# Side-chain requirements for a nanobody against FliT

A binding site made of helices poses a particular chemical problem. Most backbone hydrogen-bonding groups are already paired, so a binder must work largely with the side chains on display. On the flagellar protein FliT from Pseudomonadota, the site considered here mixes bulky hydrophobic residues, small alanines and charged groups, each with its own demands of shape and polarity.

The target sequence is: MEQWTQDEAIAFECARECITDLMGIQSGLLCEEENKPNPDQASIDKYKAELSRLVRERTALTVTNQTEIARVRSEYGAMVRAWRASHKAMVQ

The starting nanobody sequence is: ELQLVESGGGLVQAGGSLTVSCAASGFRVRVYLMGWSRQAPGKERELVAYINPFLITKYEDTVKGRFTISRDNAKNTLYLQMNSLKPEDTAMYYCARPDGEELVFEYWGQGTQVTVSG

This is the structural model for those sequences.
């Protein structure tokens, strides 16, 4: 028997997409740093660690934990918007 | 109940240093683009510095090399370390958080006055 509403399932998938968006941002930052003539190893290690943490968080997220889903959507959504704002300013 | 409270302003001699702080409540500073703006008497408010959740910073040209923006996620507090202060740095300093994806900072605090003499 289904324990979750359609809205709860949608919220779960949106949270996973927010995590995936952040994984893309972190992967891009890692790639950019690794391709510099003099890469900063501390930055590389930090990006790799954050990417690994995001992978684990996405894997651990369950539809039953709606409190965590709401936190992820709110916070990670804000981080994606902050990235776009600061990246947009840099390229313009 | 979003709140930003600036503190740490004061009177300092030219060439001196000062750190201003912004305590935030109702949201986590680590997930937002956060910034410092300033407004001198008779002038428009200008963006001084910002820091994003990925620790990427940007500074207004006249403060580069002298000012450092940072945050302490555990204390939910934003900082601006100001070194080599000049009289033209005299202003009310505000911390801010943008609304949306534009660099349009809203949710201003009351400000903290920094006065540089000499």
């Amino acid at each position: 028997m289904e324990q979750w509403t359609q809205d709860e399932a949608i919220a779960f998938e949106c949270a996973r997409e927010c995590i995936t968006d952040l994984m893309g941002i972190q992967s891009g930052l890692l790639c950019e740093e690794e391709n510099k003539p003099n890469p900063d190893q501390a930055s590389i290690d930090k990006y790799k660690a954050e990417l690994s943490r995001l992978v684990r968080e996405r894997t651990a997220l369950t539809v039953t934990n709606q409190t965590e889903i709401a936190r992820v959507r709110s916070e990670y959504g804000a981080m994606v918007r902050a990235w776009r704002a600061s990246h947009k300013a840099m390229v313009q | 109940e979003l709140q930003l409270v600036e503190s740490g302003g004061g009177l300092v001699q030219a060439g001196g240093s000062l750190t201003v702080s912004c305590a935030a409540s109702g949201f986590r500073v680590r997930v937002y683009l956060m910034g410092w703006s300033r407004q001198a008497p008779g002038k428009e408010r200008e963006l001084v510095a910002y820091i994003n959740p990925f620790l990427i910073t940007k500074y207004e040209d006249t403060v580069k090399g002298r000012f450092t923006i940072s945050r302490d996620n555990a204390k939910n507090t934003l900082y601006l370390q100001m070194n080599s202060l000049k009289p033209e740095d005299t202003a009310m300093y505000y911390c801010a958080r943008p609304d949306g994806e534009e660099l349009v900072f809203e949710y201003w605090g009351q400000g903290t006055q920094v006065t540089v003499s000499g």

All structures and binding effects described here are computed, and experiments would be needed to confirm them. Residues are numbered sequentially along each chain, without an antibody numbering scheme.

In the starting model, all three binding loops reach FliT. CDR1 lies along target Glu75, Ala78, Met79 and Ala82. CDR2 meets target Ser86 and a hydrophobic patch formed by Leu22, Ile25, Leu29, Met79 and Trp83, while CDR3 reaches target Arg81, Arg84 and Ala89. Each step is compared with the working design, the best sequence found up to that point.

## CDR1 and CDR2 along the target helix

The first step changes binder arginine 30 to lysine in CDR1 and leucine 55 to glycine in CDR2, and the pair comes out ahead in the prediction. Arg30 only grazes target Met79, as Leu55 does target Lys46, and neither replacement keeps a stable contact. The contacts do not explain the gain, nor can it be assigned to either substitution alone. Both enter the working design.

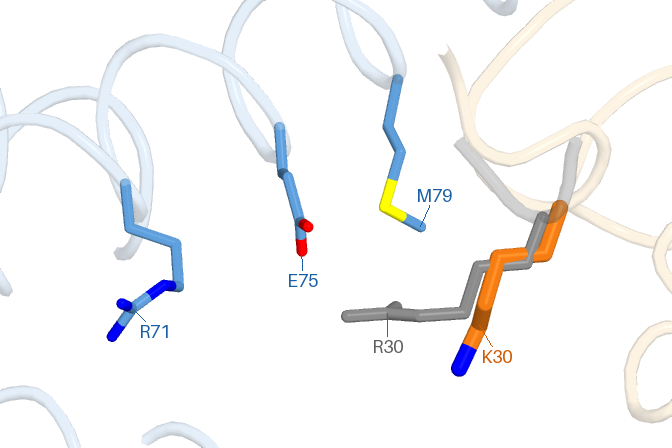
Binder arginine 30 to lysine, with the old side chain in gray, the new one in orange, and target Arg71, Glu75 and Met79 in blue. The close-ups each come from a single predicted structure, whose polar contacts are dashed; some don't hold up in repeat predictions, and the text doesn't count them.

Changing valine 31 to phenylalanine in CDR1 gives a predicted gain and is carried forward. Both residues rest against target Glu75 and Met79 and form a backbone-to-backbone hydrogen bond with Met79. Since the partners are unchanged, a plausible inference is that the broad aromatic ring covers the methionine and the aliphatic part of the glutamate more fully.

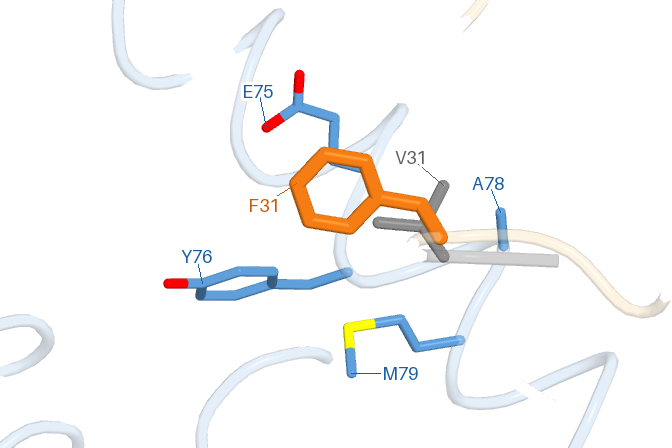
Binder valine 31 to phenylalanine, beside target Glu75, Tyr76, Ala78 and Met79.

Tyrosine 50 to arginine, in CDR2, is predicted to be neutral. Tyr50 lies against target Ser86, whereas arginine hydrogen-bonds to the backbone of target Ala85 and Lys88 and touches Met90. Binder Leu47 and Lys58 also gain contacts, but binder Ile56 leaves target Met90, binder Glu101 loses its salt bridge to target Arg84, and binder Arg28 approaches the like charge of target Arg71. These changes may cancel out, and Tyr50 stays.

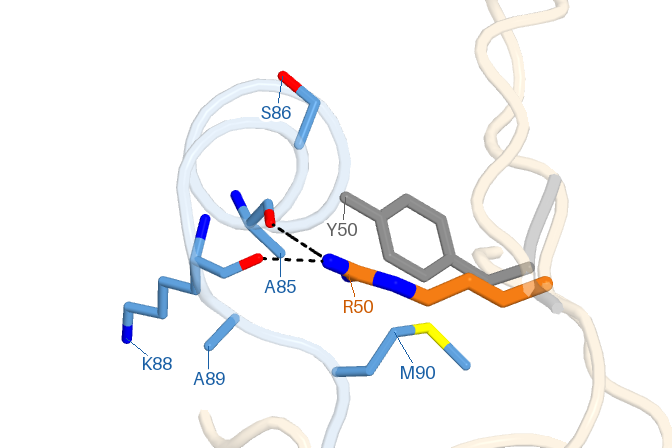
Binder tyrosine 50 to arginine, with target Ala85, Ser86, Lys88, Ala89 and Met90.

## The CDR3 margin and the hydrophobic patch

In CDR3, leucine 103 to valine leaves predicted affinity about the same. The leucine makes only glancing contact with target Ala85, and the shorter valine has no persistent partner, so little appears to be at stake. The working design retains Leu103.

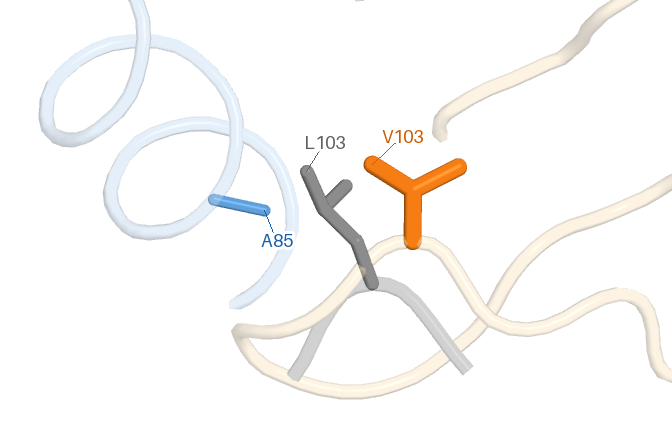
Binder leucine 103 to valine, near target Ala85.

The next step combines proline 53 to alanine with phenylalanine 54 to methionine in CDR2, at a large predicted loss. Pro53 sits against target Met79 and Ala82, while Phe54 contacts target Leu22, Ile25, Met79 and Trp83. The variant cannot be placed reliably on FliT and is discarded. Proline may hold the loop in shape, and a rigid ring may fill the patch better than flexible methionine, but this step does not separate the two effects.

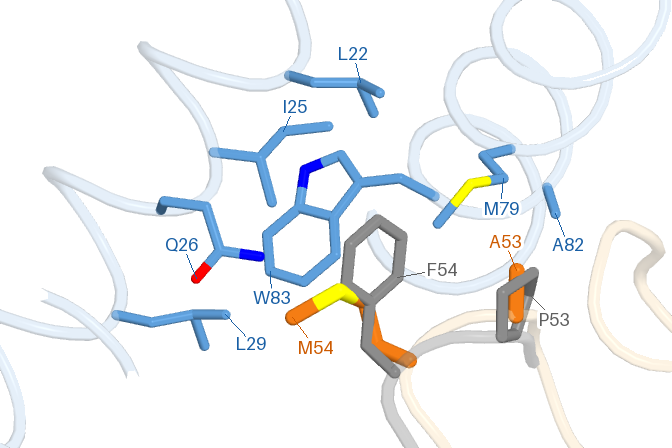
Binder proline 53 to alanine and phenylalanine 54 to methionine, laid onto the earlier design's pose, with target Leu22, Ile25, Met79, Ala82 and Trp83.

## Around the target's alanines

Proline 98 to leucine, in CDR3, is expected to enhance affinity and joins the working design. Proline has no lasting contact with FliT, and leucine just brushes target Ala85, but the neighboring binder Asp99 gains a salt bridge to target Arg81. The benefit may therefore be indirect: lifting proline's restriction on the backbone could let the loop present its aspartate to the arginine.

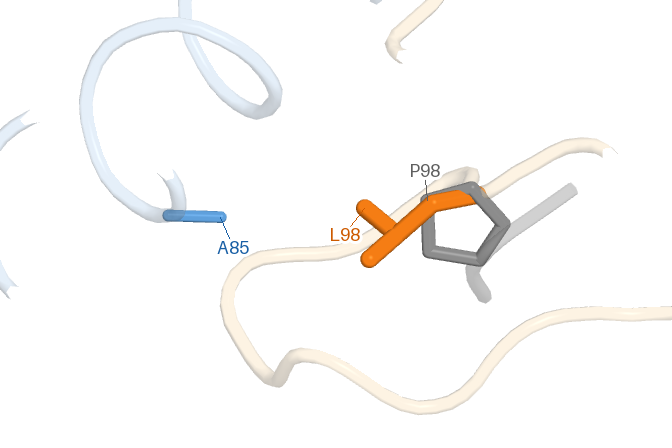
Binder proline 98 to leucine, near target Ala85.

With leucine 33 changed to tryptophan in CDR1, predicted affinity is far lower. Leu33 fits against target Ala82 and Ser86, whereas the tryptophan variant has no trustworthy bound arrangement. Such small target side chains allow the helix to approach closely, probably leaving too little room for an indole ring. Leucine is kept.

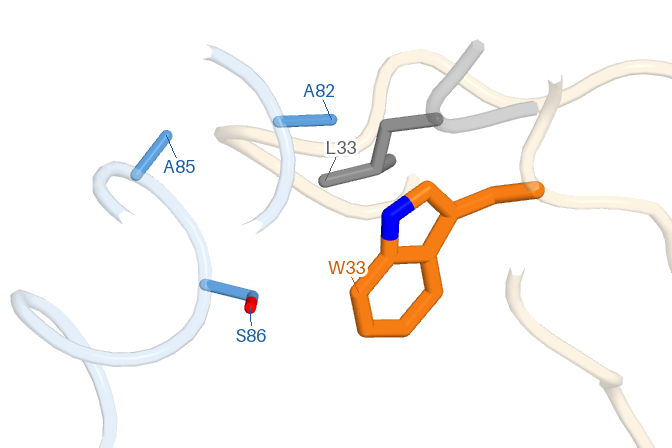
Binder leucine 33 to tryptophan, with target Ala82, Ala85 and Ser86.

Lysine 58 to tryptophan, in CDR2, comes out level in the prediction. Lysine lightly touches target Ala89, and tryptophan finds no stable partner, although binder Leu103 now settles against target Ala85. Added hydrophobic surface presumably offers little when it does not meet the target, and the substitution is not adopted.

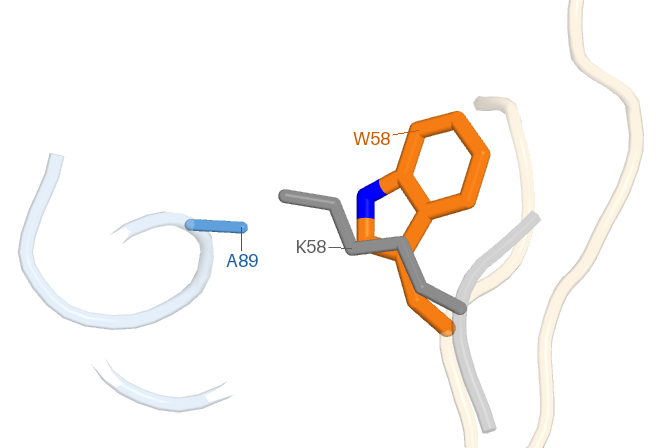
Binder lysine 58 to tryptophan, near target Ala89.

## The basic patch and its neighbors

Aspartate 99 to tyrosine, in CDR3, is predicted to be deleterious. Tyrosine still lies against target Arg81, but cannot form the aspartate's salt bridge. Binder Glu101 also loses its packing against target Arg81 and Arg84, and binder Leu33 parts from target Ser86. A neutral ring seems a poor exchange for a complementary charge here, so Asp99 remains.

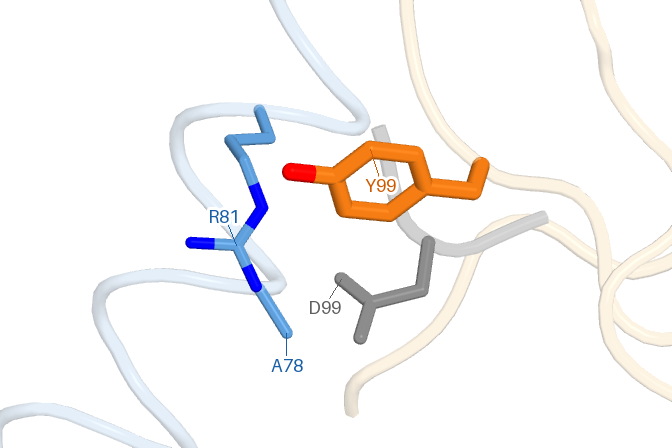
Binder aspartate 99 to tyrosine, with target Ala78 and Arg81.

Changing tyrosine 32 to tryptophan in CDR1 brings no appreciable predicted change. Either ring covers target Ala78. Binder Phe31 gains contact with target Tyr76, while binder Leu33 and Glu101 lose their packing against target Ser86 and Arg81, respectively. Tyrosine appears large enough to cover an alanine methyl group, and it stays in the working design.

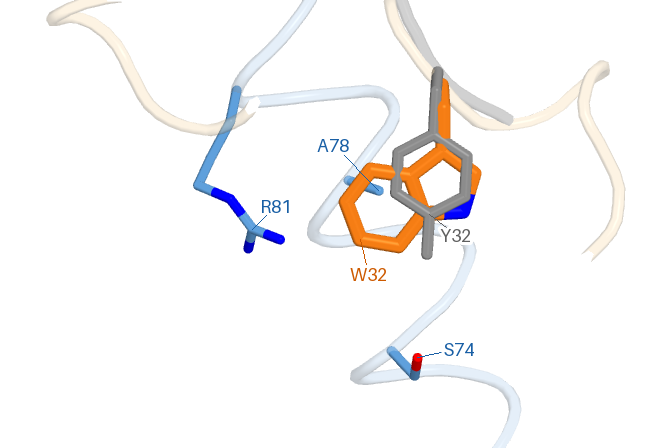
Binder tyrosine 32 to tryptophan, with target Ser74, Ala78 and Arg81.

Glutamate 101 to methionine, in CDR3, comes out behind in the prediction and is set aside. Glutamate lies along target Arg81 and Arg84 and forms a salt bridge with the latter; methionine keeps only the Arg81 contact. The salt bridge from binder Asp99 to Arg81 also disappears, as does the contact of binder Leu33 with target Ser86, although binder Phe31 gains target Tyr76. Because methionine has a similar reach, the missing negative charge is the likely cause.

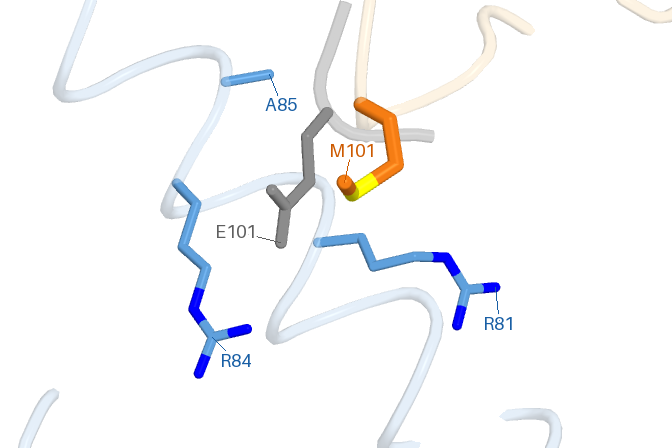
Binder glutamate 101 to methionine, with target Arg81, Arg84 and Ala85.

## The surface around target Met79

Returning phenylalanine 31 to valine in CDR1, together with valine 104 to threonine in CDR3, produces a large predicted loss. Val31 still touches target Glu75 and Met79, but here lacks the backbone hydrogen bond. Position 104 has no steady partner with either residue. Elsewhere, binder Leu33 loses target Ser86, binder Asp99 its salt bridge, and binder Glu101 its packing against target Arg84. The earlier comparison at position 31 suggests that the reversal contributes, though the threonine may add an indirect cost. Neither substitution is kept.

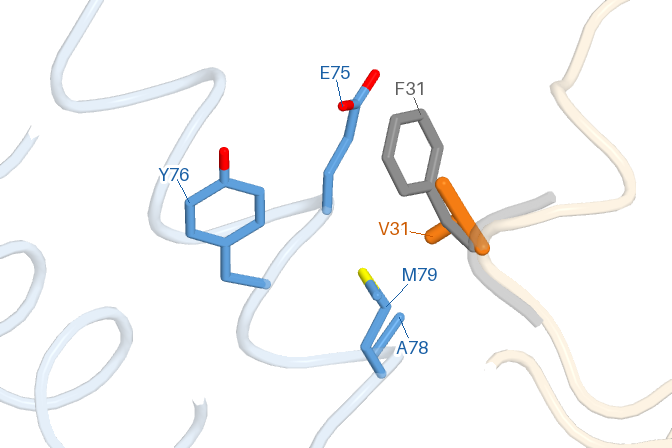
Binder phenylalanine 31 to valine, beside target Glu75, Tyr76, Ala78 and Met79.

Lysine 30 to arginine, which restores the starting CDR1 residue, is predicted to be neutral. Neither side chain engages FliT consistently, and Lys30 stays. Their equivalence hints that Gly55 matters more in the first step, although the surrounding sequence now differs.

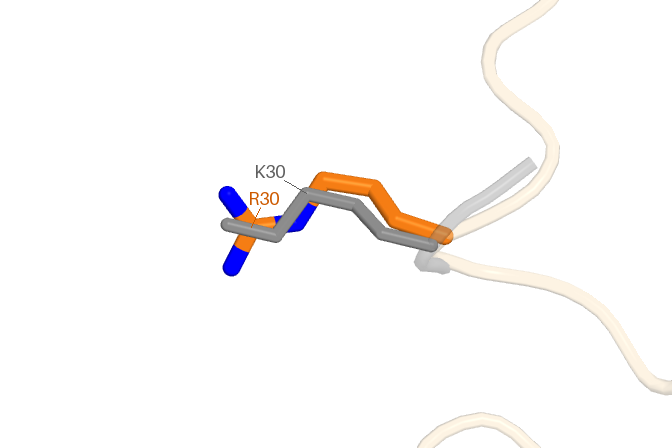
Binder lysine 30 to arginine, with no target residue close enough to be drawn.

Phenylalanine 54 to aspartate, in CDR2, is expected to reduce affinity sharply. The phenyl ring lies among target Leu22, Ile25, Leu29, Met79 and Trp83, and with aspartate in its place no convincing complex emerges. The substitution probably both removes nonpolar packing and brings a charge to a surface that cannot replace its lost hydration. Phe54 is retained.

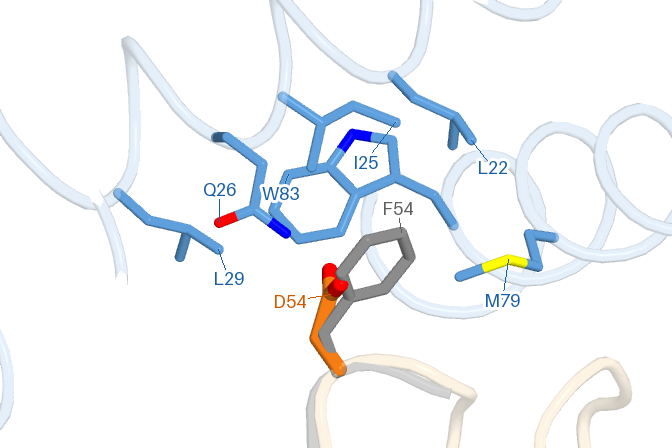
Binder phenylalanine 54 to aspartate, laid onto the earlier design's pose, with target Leu22, Ile25, Leu29, Met79 and Trp83.

In CDR1, phenylalanine 31 to asparagine gives a predicted loss and is not carried forward. Asparagine preserves the contacts with target Glu75 and Met79, including the backbone hydrogen bond, so the partners alone do not explain the result. With both nonpolar valine and polar asparagine trailing phenylalanine, the size and flat face of the ring are the likely advantage.

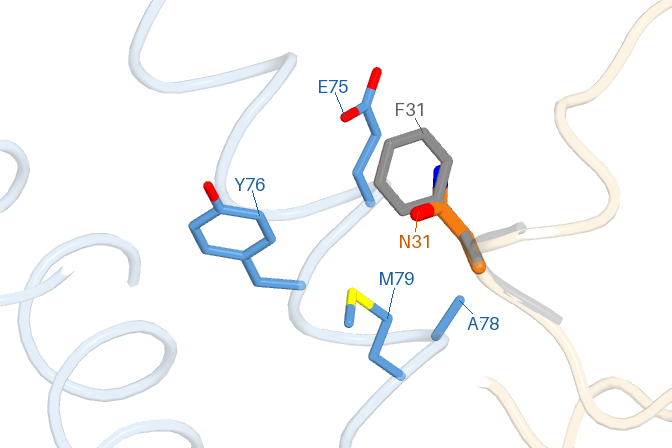
Binder phenylalanine 31 to asparagine, beside target Glu75, Tyr76, Ala78 and Met79.

## The helical turn from target Ala82 to Ser86

Leucine 33 to threonine in CDR1, paired with glutamate 101 to tyrosine in CDR3, lowers predicted affinity. Where leucine meets target Ala82 and Ser86, threonine scarcely reaches Ala82. Tyr101 spreads across target Arg81, Arg84, Ala85 and Lys88, but gives up the salt bridge to Arg84. Among other shifts, binder Arg28 gains a salt bridge to target Glu75 while nearing the like-charged Arg71, binder Phe31 loses its backbone hydrogen bond, and binder Tyr50 and Ile56 lose packing. Either substitution could be responsible, and both are dropped.

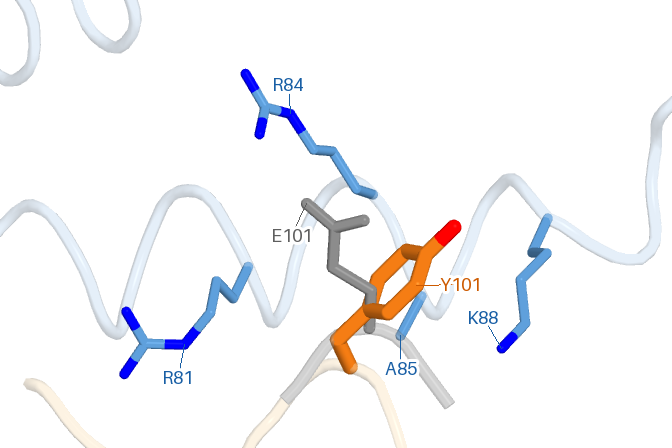
Binder glutamate 101 to tyrosine, with target Arg81, Arg84, Ala85 and Lys88.

Asparagine 52 to histidine, in CDR2, comes out far behind in the prediction. Histidine keeps the hydrogen bond to target Ser86, and it also packs against target Ala82 and Trp83 and hydrogen-bonds to their backbone, while binder Leu33 loses Ser86. These contacts do not account for so large a loss. One possibility is that the bulkier ring strains a closely fitted region. Asn52 is kept.

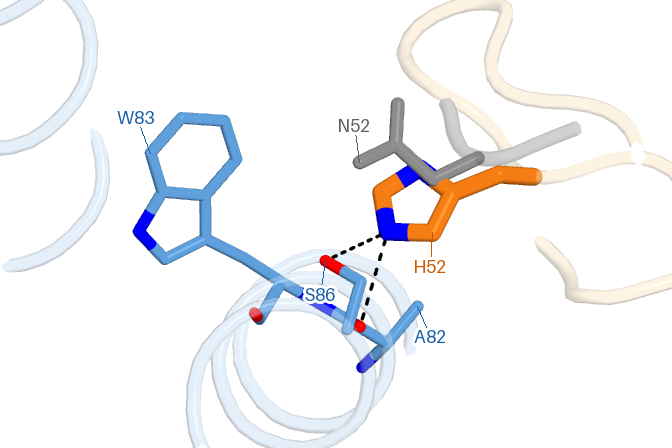
Binder asparagine 52 to histidine, with target Ala82, Trp83 and Ser86.

## The interface as a whole

The best design carries arginine 30 to lysine, valine 31 to phenylalanine, leucine 55 to glycine and proline 98 to leucine. It comes out far ahead of the starting nanobody in the prediction, and its interface is modelled with moderate confidence.

Its sequence is: ELQLVESGGGLVQAGGSLTVSCAASGFRVKFYLMGWSRQAPGKERELVAYINPFGITKYEDTVKGRFTISRDNAKNTLYLQMNSLKPEDTAMYYCARLDGEELVFEYWGQGTQVTVSG

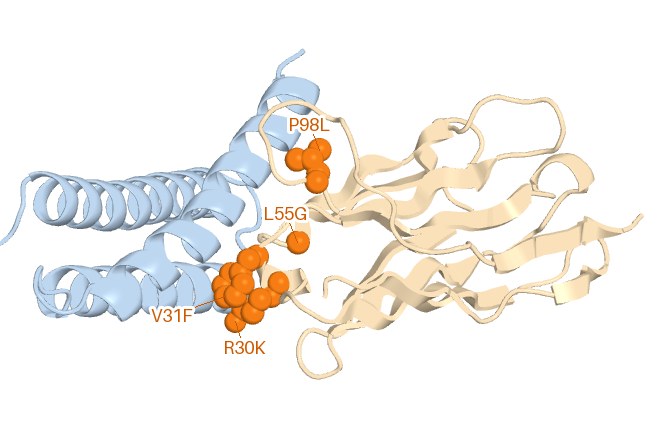
The whole final complex, with FliT in pale blue, the nanobody in pale orange, and side chains that differ from the start as orange spheres.

The predictions favor a binder that combines hydrophobic packing with an acidic CDR3. Binder Phe54, flanked by Pro53 and Ile56, covers the patch around target Met79 and Trp83, and an aromatic ring at binder position 31 lies over target Glu75 and Met79. Against target Ala82 and Ser86, the preferred side chains are of moderate size: leucine at 33 for packing and asparagine at 52 for a hydrogen bond. Carboxylates at binder positions 99 and 101 pair with target Arg81 and Arg84, the former apparently helped by leucine at 98.

Binder positions 30, 32, 50, 58 and 103 accept the alternatives tried without predicted benefit. The changes to avoid, according to the predictions, are a negative charge at 54, replacement of Pro53 and Phe54 together, bulkier rings at 33 or 52, a smaller residue at 31, and removal of either acid facing the target's arginines.